Interviewer: The target is an outer membrane lipoprotein-sorting protein from Haloarculaceae, possibly just one domain of it. Its site sets aromatic and aliphatic strand residues among arginines and aspartate-rich loops. How does a 64-residue minibinder cover the greasy part while accommodating the charges?

The target sequence is: MVRGRAVAVVALVLLAGCQGFDGGGDKTVTPAPVPTASGEGVGDADAIAERHRAALSNRSYTATAVWRVTYPNGSTGRLTDTFVVSDGPTYSYERRQRGSYPGDRDDISIYQTDDTEFVRLRAENGTTDVRTRPTTGFDDTSLSDFVRGLLDRFDLAVEQTTDRAVLTGSQHEFRTIPLPGDLRNGRNATVEATIRDGVVRQMTVSGRADHPDSGQSVGVSISLTVERVGRSEPERPAWANESAAGG

The starting binder is: MKRRFNFEFLMIFFSLVSIDDYDELFDLGEEYSDEFSKAKSDDEREEVVKRFREKVEEIKEERR

Co-folded model of the target and the binder:
Amino acid sequence: MVRGRAVAVVALVLLAGCQGFDGGGDKTVTPAPVPTASGEGVGDADAIAERHRAALSNRSYTATAVWRVTYPNGSTGRLTDTFVVSDGPTYSYERRQRGSYPGDRDDISIYQTDDTEFVRLRAENGTTDVRTRPTTGFDDTSLSDFVRGLLDRFDLAVEQTTDRAVLTGSQHEFRTIPLPGDLRNGRNATVEATIRDGVVRQMTVSGRADHPDSGQSVGVSISLTVERVGRSEPERPAWANESAAGG
Amino acid sequence: MKRRFNFEFLMIFFSLVSIDDYDELFDLGEEYSDEFSKAKSDDEREEVVKRFREKVEEIKEERR
Repeated sequence: MVRGRAVAVVALVLLAGCQGFDGGGDKTVTPAPVPTASGEGVGDADAIAERHRAALSNRSYTATAVWRVTYPNGSTGRLTDTFVVSDGPTYSYERRQRGSYPGDRDDISIYQTDDTEFVRLRAENGTTDVRTRPTTGFDDTSLSDFVRGLLDRFDLAVEQTTDRAVLTGSQHEFRTIPLPGDLRNGRNATVEATIRDGVVRQMTVSGRADHPDSGQSVGVSISLTVERVGRSEPERPAWANESAAGG
Repeated sequence: MKRRFNFEFLMIFFSLVSIDDYDELFDLGEEYSDEFSKAKSDDEREEVVKRFREKVEEIKEERR
């Protein structure tokens, strides 16, 4: 990468458009500046999330969300959601659980085509079932509401460079962080995120929460990673076939 | 016009459903996902999720 990871992309450099910079200079895609509320250094969560949604529109990508719990004795639990999104209607989704993340739940896998959604549910005892339905549209595949919701809980500082921005922040007083598994009172959180080409490429929230059963304070983290933008393709799994698609 | 699922809500939905109740809860999930997507604030989104959890619990209690 000659000028950082993103500069090869300022394709639309404002050659005659509205983007407001000198065209294809260093082949530039000069990454759009991260929106700020007032002057340098203060992030605007709504604007960042909208830019994220717009940048991923009609693009393929892989998005991974991970929730982690760390117990006082050092043991951990992890819940991982992976979305593989094509530039068309096809996507896949998978949830995996490792260790002791709170809550009983089935493993979930989804494969969706332009007309059929295949869902596989697997219970803890190994029982599996596959459902099919006509494809339901998605309002927001980019997870922009997830990005907005998390960032909106923080006072955001923005450090902008030529090819990316780094956000850091501390949680607003009285705003809790939502967490799956009935973990409650997400608190004392900090955030760090990296934005390139309008997309939140990595975001990590770290803090504390209360365990739903014992009430004990546990460490928690939430991460989002978006990668393979423009280079992602979901594969049809063996369990999503015509016989399961009975319709 | 069609209902749409929000990916964030999908993550919540699959935290709550199982093989035994997927078919019963899916349409409800789509309805609440639509409401979640239309919410204008984090407080509204949290309230949608809270109501959905409560409705799911009611349905599960009726079954056993």

Designer: All structures and binding outcomes here are computed predictions, with no laboratory measurement behind them. The binder lays its first helix on the target's strands, while its opening loop and other helices meet the polar surroundings. Each variant carries mutations in the binder and is compared with the reference, the best design so far.

Interviewer: Is binding better after Met11Ile/Glu30Asp, or not?

Designer: Not. It's predicted to be worse. In the first helix, Met11 rests against the target's Trp67, Asp81, Phe83 and Phe146; of these, isoleucine keeps Trp67 and Phe83. In the second helix, Asp30 loses glutamate's hydrogen bond to the target's Thr136. Both replacements have less reach, which may explain the loss.

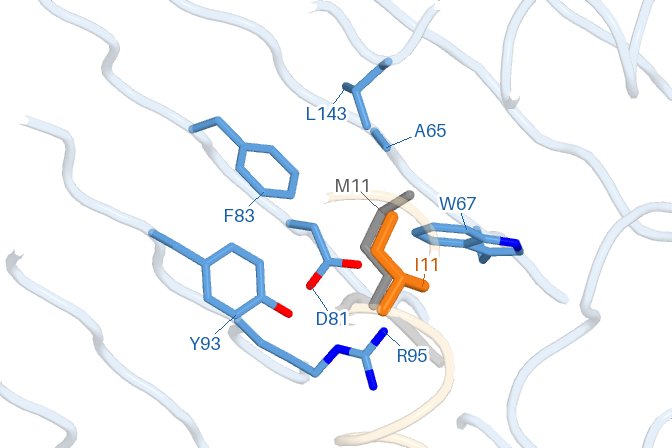
Met11Ile near the target's Trp67, Asp81 and Phe83, with old side chains gray, new ones orange and target residues blue. In every panel, a dashed line is a polar contact in that particular model; the text follows the consensus of the predictions, so the two can differ.

Interviewer: After Arg3Phe/Val17Arg/Glu30Lys, how well does the binder bind?

Designer: Probably far less well; no reliable complex emerges. In the reference, loop residue Arg3 grazes the target's Thr136 and Gly137, Val17 has no lasting contact, and Glu30 bonds to Thr136. Reversing that glutamate's charge could hurt, but the blame can't be assigned.

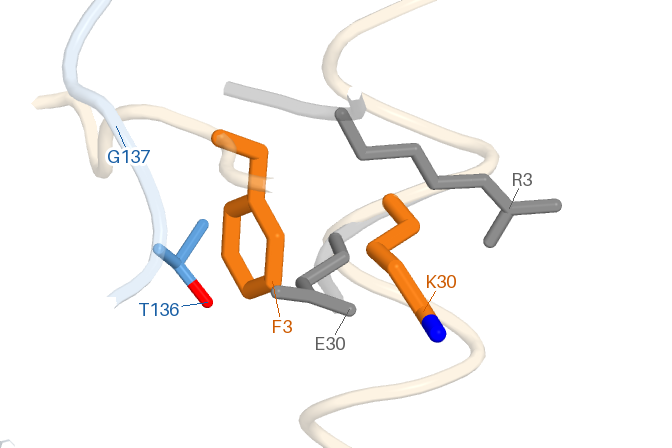
Arg3Phe/Glu30Lys overlaid on the earlier pose, by the target's Thr136 and Gly137.

Interviewer: Does Phe5Met/Asp42Asn favour binding or disfavour it?

Designer: Neither, the prediction suggests. Met5 loosens the opening loop's hold, giving up a backbone hydrogen bond to the target's Gly137 and packing against Phe138. In the third helix, Asn42 removes a negative charge near the target's Asp152 and touches Arg153. Loss and relief may cancel, and the starting design remains the reference.

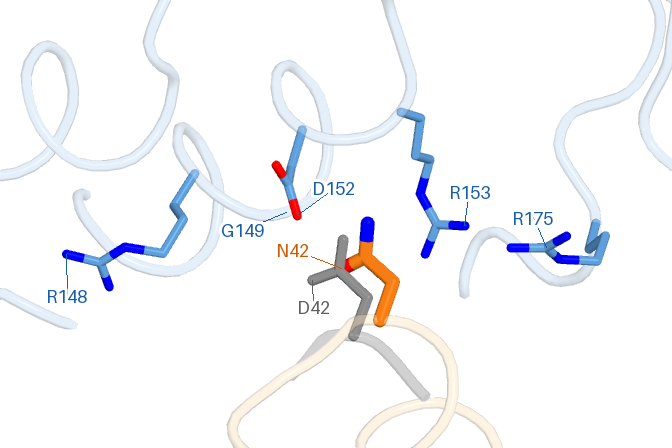
Asp42Asn near the target's Arg148, Asp152 and Arg153.

Interviewer: Is Glu8Gln/Met11Trp/Phe26Gln expected to increase affinity?

Designer: No; a large decrease is expected, with no trustworthy placement of the binder. Glu8 ordinarily hydrogen-bonds to the backbone of the target's Phe146, Met11 fits among the target's aromatics, and Phe26 lies against the target's Arg133. Tryptophan may be too bulky for methionine's space, though the other mutations also disturb contact positions.

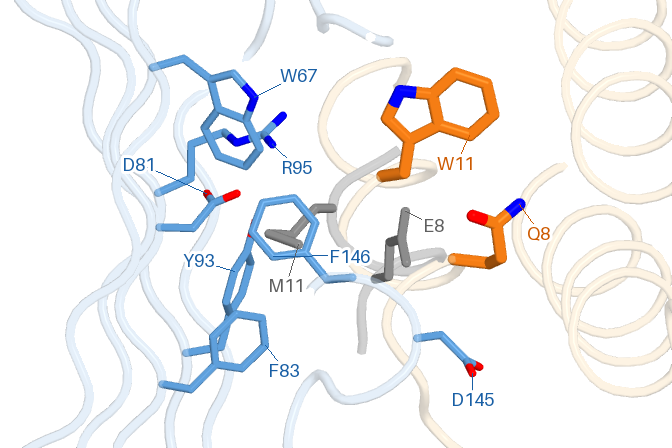
Met11Trp/Glu8Gln overlaid on the earlier pose, near the target's Trp67, Phe83 and Phe146.

Interviewer: Claim: Arg3Lys/Phe26Tyr and the reference bind about equally. True or false?

Designer: False; the variant is predicted to bind better and becomes the reference. Where arginine only brushed the target, Lys3 sits against its Phe138 and forms a salt bridge with Asp145. The binder's Met1 and Lys2 engage that Phe138 too. Tyr26 keeps the ring against the target's Arg133. The opening loop may supply the gain, but neither mutation is tested alone.

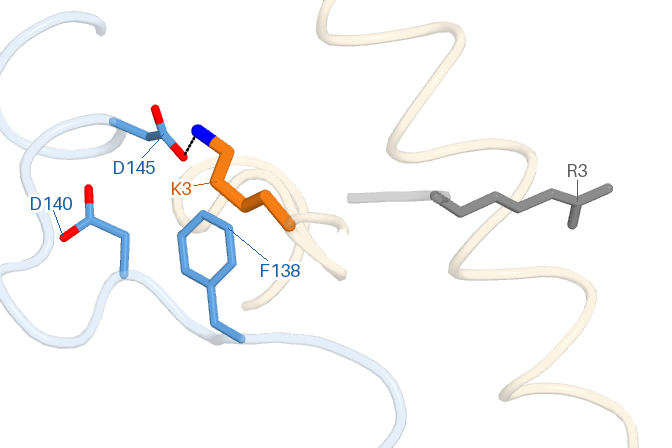
Arg3Lys by the target's Phe138, Asp140 and Asp145, with the old binder overlaid on the new pose.

Interviewer: Is binding better after Arg4Lys/Leu10Pro?

Designer: No, it's predicted to be far worse, without a credible bound arrangement. In this reference, Arg4 hydrogen-bonds to the target's Gln112 and pairs with Glu117 and Asp139, a network lysine may struggle to span. Leu10 has no stable contact here, but proline lacks a backbone amide hydrogen and could distort the first helix.

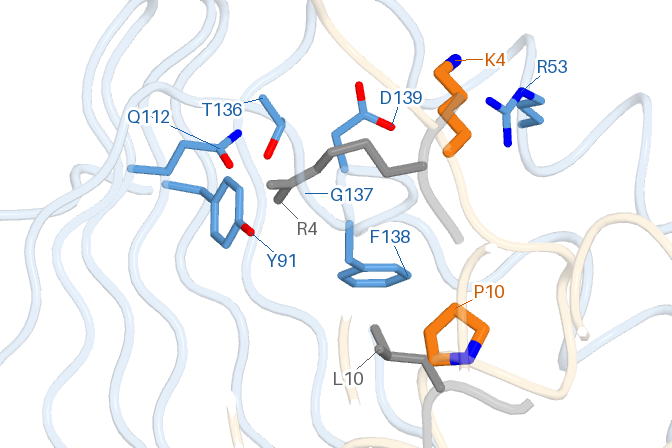
Arg4Lys/Leu10Pro, with the target's Tyr91, Gln112 and Asp139.

Interviewer: How well does it bind after Lys2Arg/Lys3Arg?

Designer: Probably less well than before. Arg3 forms salt bridges with the target's Asp140 and Asp145, but lysine's packing against Phe138 disappears. So do the binder's backbone bond from position 2 and Met1's contact with that same residue. Charge pairing apparently doesn't replace a close-fitting loop.

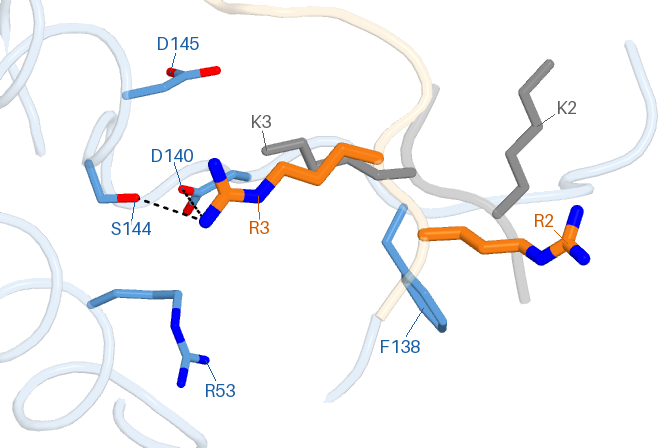
Lys2Arg/Lys3Arg near the target's Phe138, Asp140 and Asp145.

Interviewer: Does Lys2Leu/Ser18Leu/Arg53Lys favour binding or disfavour it?

Designer: It strongly disfavours it in the prediction, which finds no convincing complex. In the reference, Lys2 bonds to the backbone of the target's Phe138, and Ser18, between helices, touches the target's Asp106. The binder's third-helix Arg53 binds the target's Asp182 and Leu179 backbone. Leucine may suit an acidic neighbour poorly, and lysine offers fewer hydrogen bonds than arginine; either could matter.

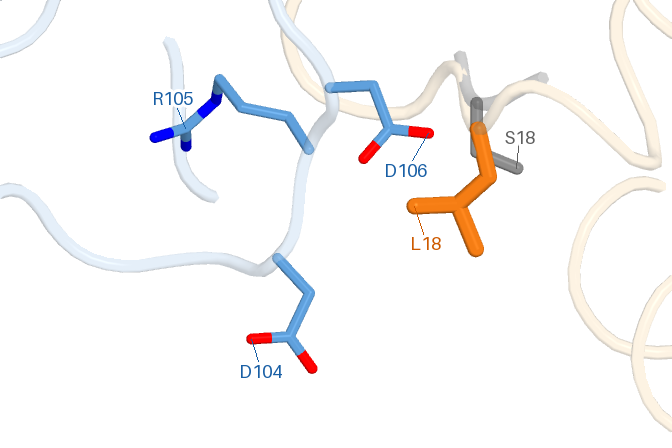
Ser18Leu beside the target's Asp104, Arg105 and Asp106.

Interviewer: Is Arg4Lys/Tyr22Phe expected to increase affinity?

Designer: No; a large decrease is expected. Lys4 stays against the target's loop but loses the bonds to Gln112, Glu117, Phe138 and Asp139, and the binder's first residues let go. In the second helix, Phe22 still covers the target's Val119 and Leu121 and adds Arg131. The visible damage is mainly in the loop, though the missing hydroxyl may count too.

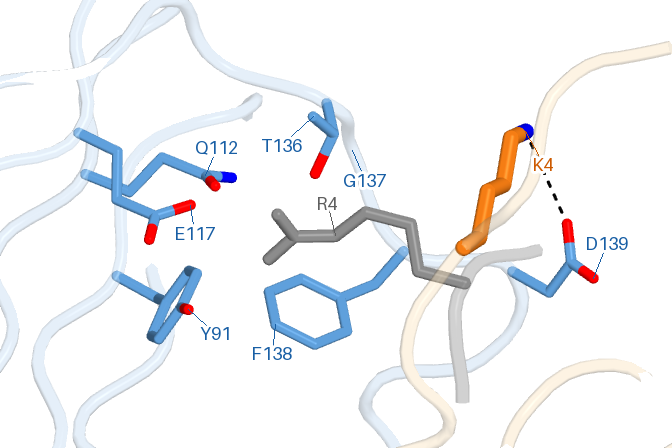
Arg4Lys among the target's Gln112, Glu117 and Asp139.

Interviewer: Claim: Arg4Lys/Phe5Met/Asp42Asn binds about as well as the reference. True or false?

Designer: False; it's predicted to bind worse. The binder shifts, and Lys4 only skims the target where arginine held a polar network. Met5, like the phenylalanine, hardly engages. Asn42 trades a hydrogen bond to the target's Thr176 for one to Asp152. Arg4 plausibly matters in this particular reference.

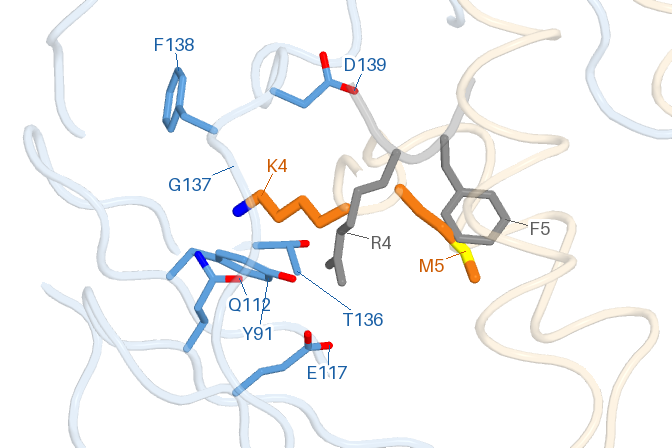
Arg4Lys/Phe5Met near the target's Gln112, Phe138 and Asp139.

Interviewer: Is binding better after Phe7Met/Ile19Glu, or not?

Designer: Not. The modelled binding is worse, and the binder moves. In the first helix, Met7 retains the target's Phe83 and reaches Val85 and Tyr91, but loses Leu143 and the aspartate contacts. At the start of the second helix, Glu19 still touches the target's Leu121, yet loses a backbone bond to Arg131 and puts negative charge beside Asp129. That repulsion could contribute.

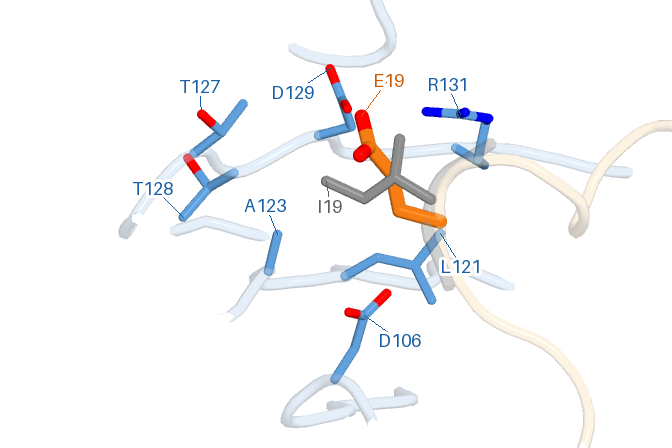
Ile19Glu near the target's Leu121, Asp129 and Arg131.

Interviewer: After Phe5Met/Leu16Tyr/Leu25Asn, how well does it bind?

Designer: Probably better than before, so this becomes the reference. The binder repositions, and Met5 replaces glancing contacts with packing against the target's Asp139 and a backbone bond to Asp140. The binder's Phe7 gains the target's Val85, Tyr91 and Thr141, although Met1 and Lys2 release their hold. Positions 16 and 25 have no persistent contact before or after, so any effect there is presumably indirect. Methionine can't take sole credit: it also appears in earlier variants that bring no gain.

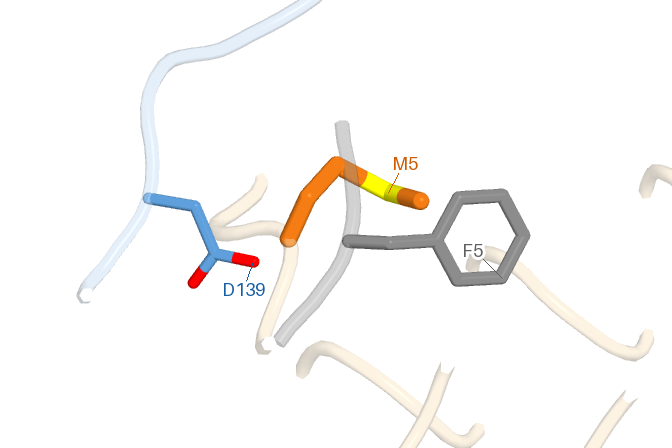
Phe5Met beside the target's Asp139, with the old binder overlaid on the new pose.

Interviewer: Does Leu10Pro/Asp42Asn favour binding or disfavour it?

Designer: It's predicted to disfavour it. Leu10 now lies on the target's Tyr93 and Ile110; in a shifted pose, proline touches Phe83 and Tyr93 instead. The binder's Phe14 also loses packing against the target's Tyr93 and Arg95, consistent with a disturbed helix. Asn42 sheds the repulsion with the target's Asp152 and bonds to Gly149's backbone, without rescuing the variant.

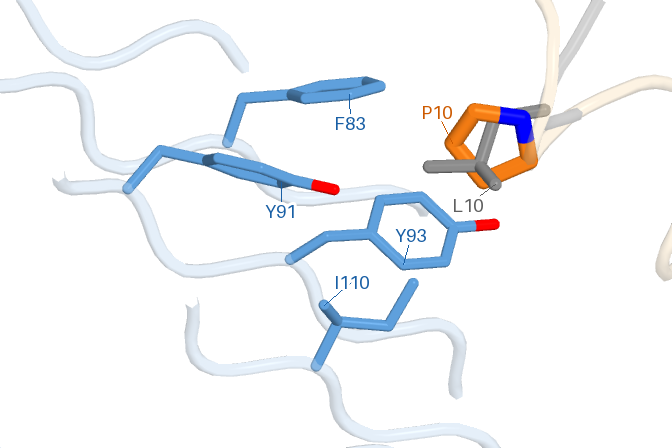
Leu10Pro among the target's Phe83, Tyr93 and Ile110.

Interviewer: Is Phe7Ile/Glu30Arg/Arg45Glu expected to increase affinity?

Designer: No; a large decrease is expected, and no dependable complex forms. Isoleucine may underfill Phe7's space among the target's Phe83, Val85, Tyr91 and Leu143. Arg30 replaces the glutamate bonded to the target's Thr136, and Glu45, in the third helix, could turn a salt bridge with the target's Asp145 into repulsion. Their shares are unknown.

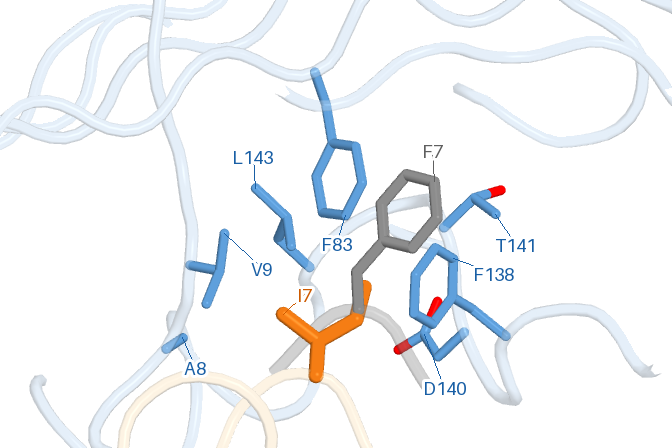
Phe7Ile near the target's Phe83, Thr141 and Leu143.

Interviewer: Claim: Arg4Lys/Gly29Tyr/Asp42Asn and the reference bind about equally. True or false?

Designer: True, about equally by prediction, and the reference stays. Here Arg4 has no network to lose and sits near the target's like-charged Arg53, while Lys4 settles against Phe138 and Asp139. Tyr29, in the second helix, just reaches the target's Glu117, where glycine made no firm contact. Asn42 swaps repulsion for a hydrogen bond with the target's Asp152. The contacts don't explain why nothing is gained.

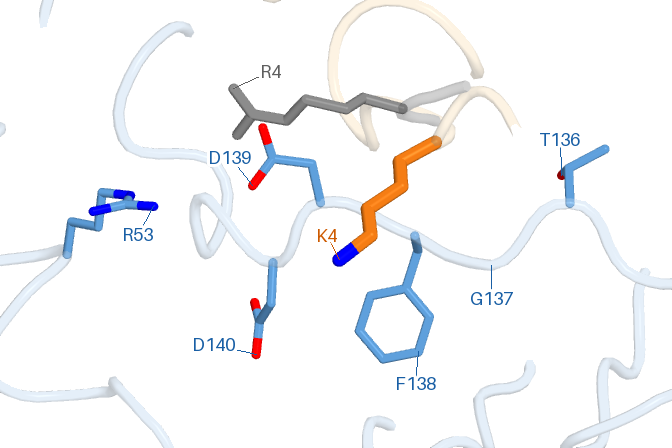
Arg4Lys near the target's Arg53, Phe138 and Asp139.

Interviewer: On this reference, is binding better after Arg4Lys/Leu10Pro?

Designer: No, it's predicted to be far worse. Lys4 gains a salt bridge with the target's Asp139, but the binder shifts, and position 10 leaves the target's Tyr93 and Ile110 for Phe138. Since the previous variant tolerates Lys4 and every Pro10 variant loses ground, proline is the likelier cause.

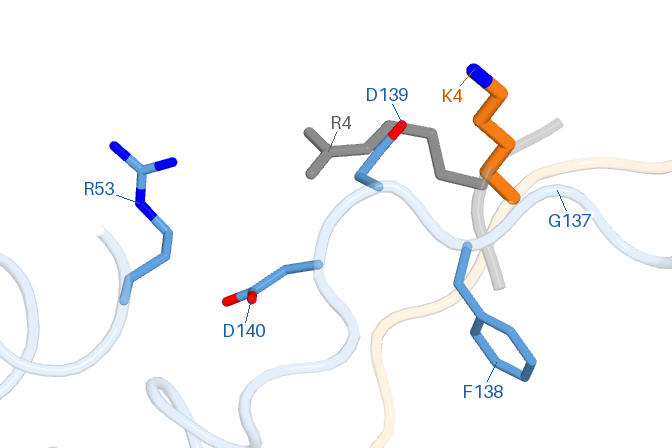
Arg4Lys beside the target's Gly137, Phe138 and Asp139.

Interviewer: After Arg4Glu/Phe36Tyr/Ser37Leu, how well does it bind?

Designer: Probably far less well. Glu4 escapes the repulsion with the target's Arg53 and contacts Gly137 and Phe138, but brings negative charge to an acidic loop. Second-helix positions 36 and 37 touch only lightly before and after. The pose moves, costing the binder's Phe14 its backbone bond to the target's Arg95 and Tyr22 its packing against Arg131. No single cause stands out.

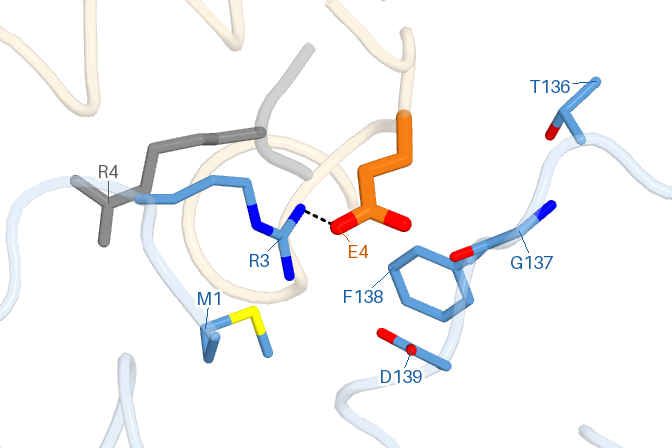
Arg4Glu near the target's Gly137, Phe138 and Asp139, with the old binder overlaid on the new pose.

Interviewer: Which design comes out best overall?

Designer: The one carrying Arg3Lys/Phe5Met/Leu16Tyr/Leu25Asn/Phe26Tyr. It's predicted to bind far better than the start, with a confidently modelled interface.

Its sequence is: MKKRMNFEFLMIFFSYVSIDDYDENYDLGEEYSDEFSKAKSDDEREEVVKRFREKVEEIKEERR

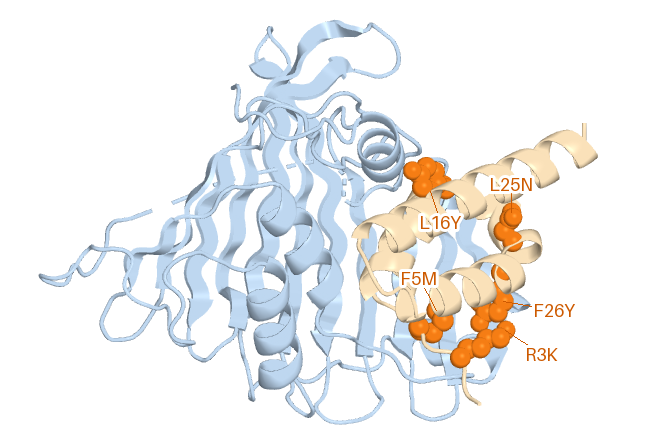
The final complex, with the target pale blue, the binder pale orange and side chains that differ from the start as orange spheres.

Interviewer: So what does this target want from a binder?

Designer: The predictions favour an intact first helix presenting hydrophobic side chains to the target's strands: aromatic Phe7 and Phe14, aliphatic Leu10 and flexible Met11. Ile19 and Tyr22 extend that cover over the target's Leu121, and Tyr26 lies against its Arg133.

Around this core, they favour matched polar partners. The binder's Glu8, Ser15 and Glu30 hydrogen-bond to the target's Phe146, Arg95 and Thr136. Its Asp23 and Glu46 meet target arginines, while its Arg45 and Arg53 meet target aspartates. The opening loop fares best with Lys3, Arg4 and Met5, though its contacts depend on the pose.

The clearest thing to avoid is proline at position 10. Variants that reshape positions 7 or 11, shorten or reverse Glu30, or put glutamate at 4, 19 or 45 also fare worse in the predictions, although always alongside other mutations.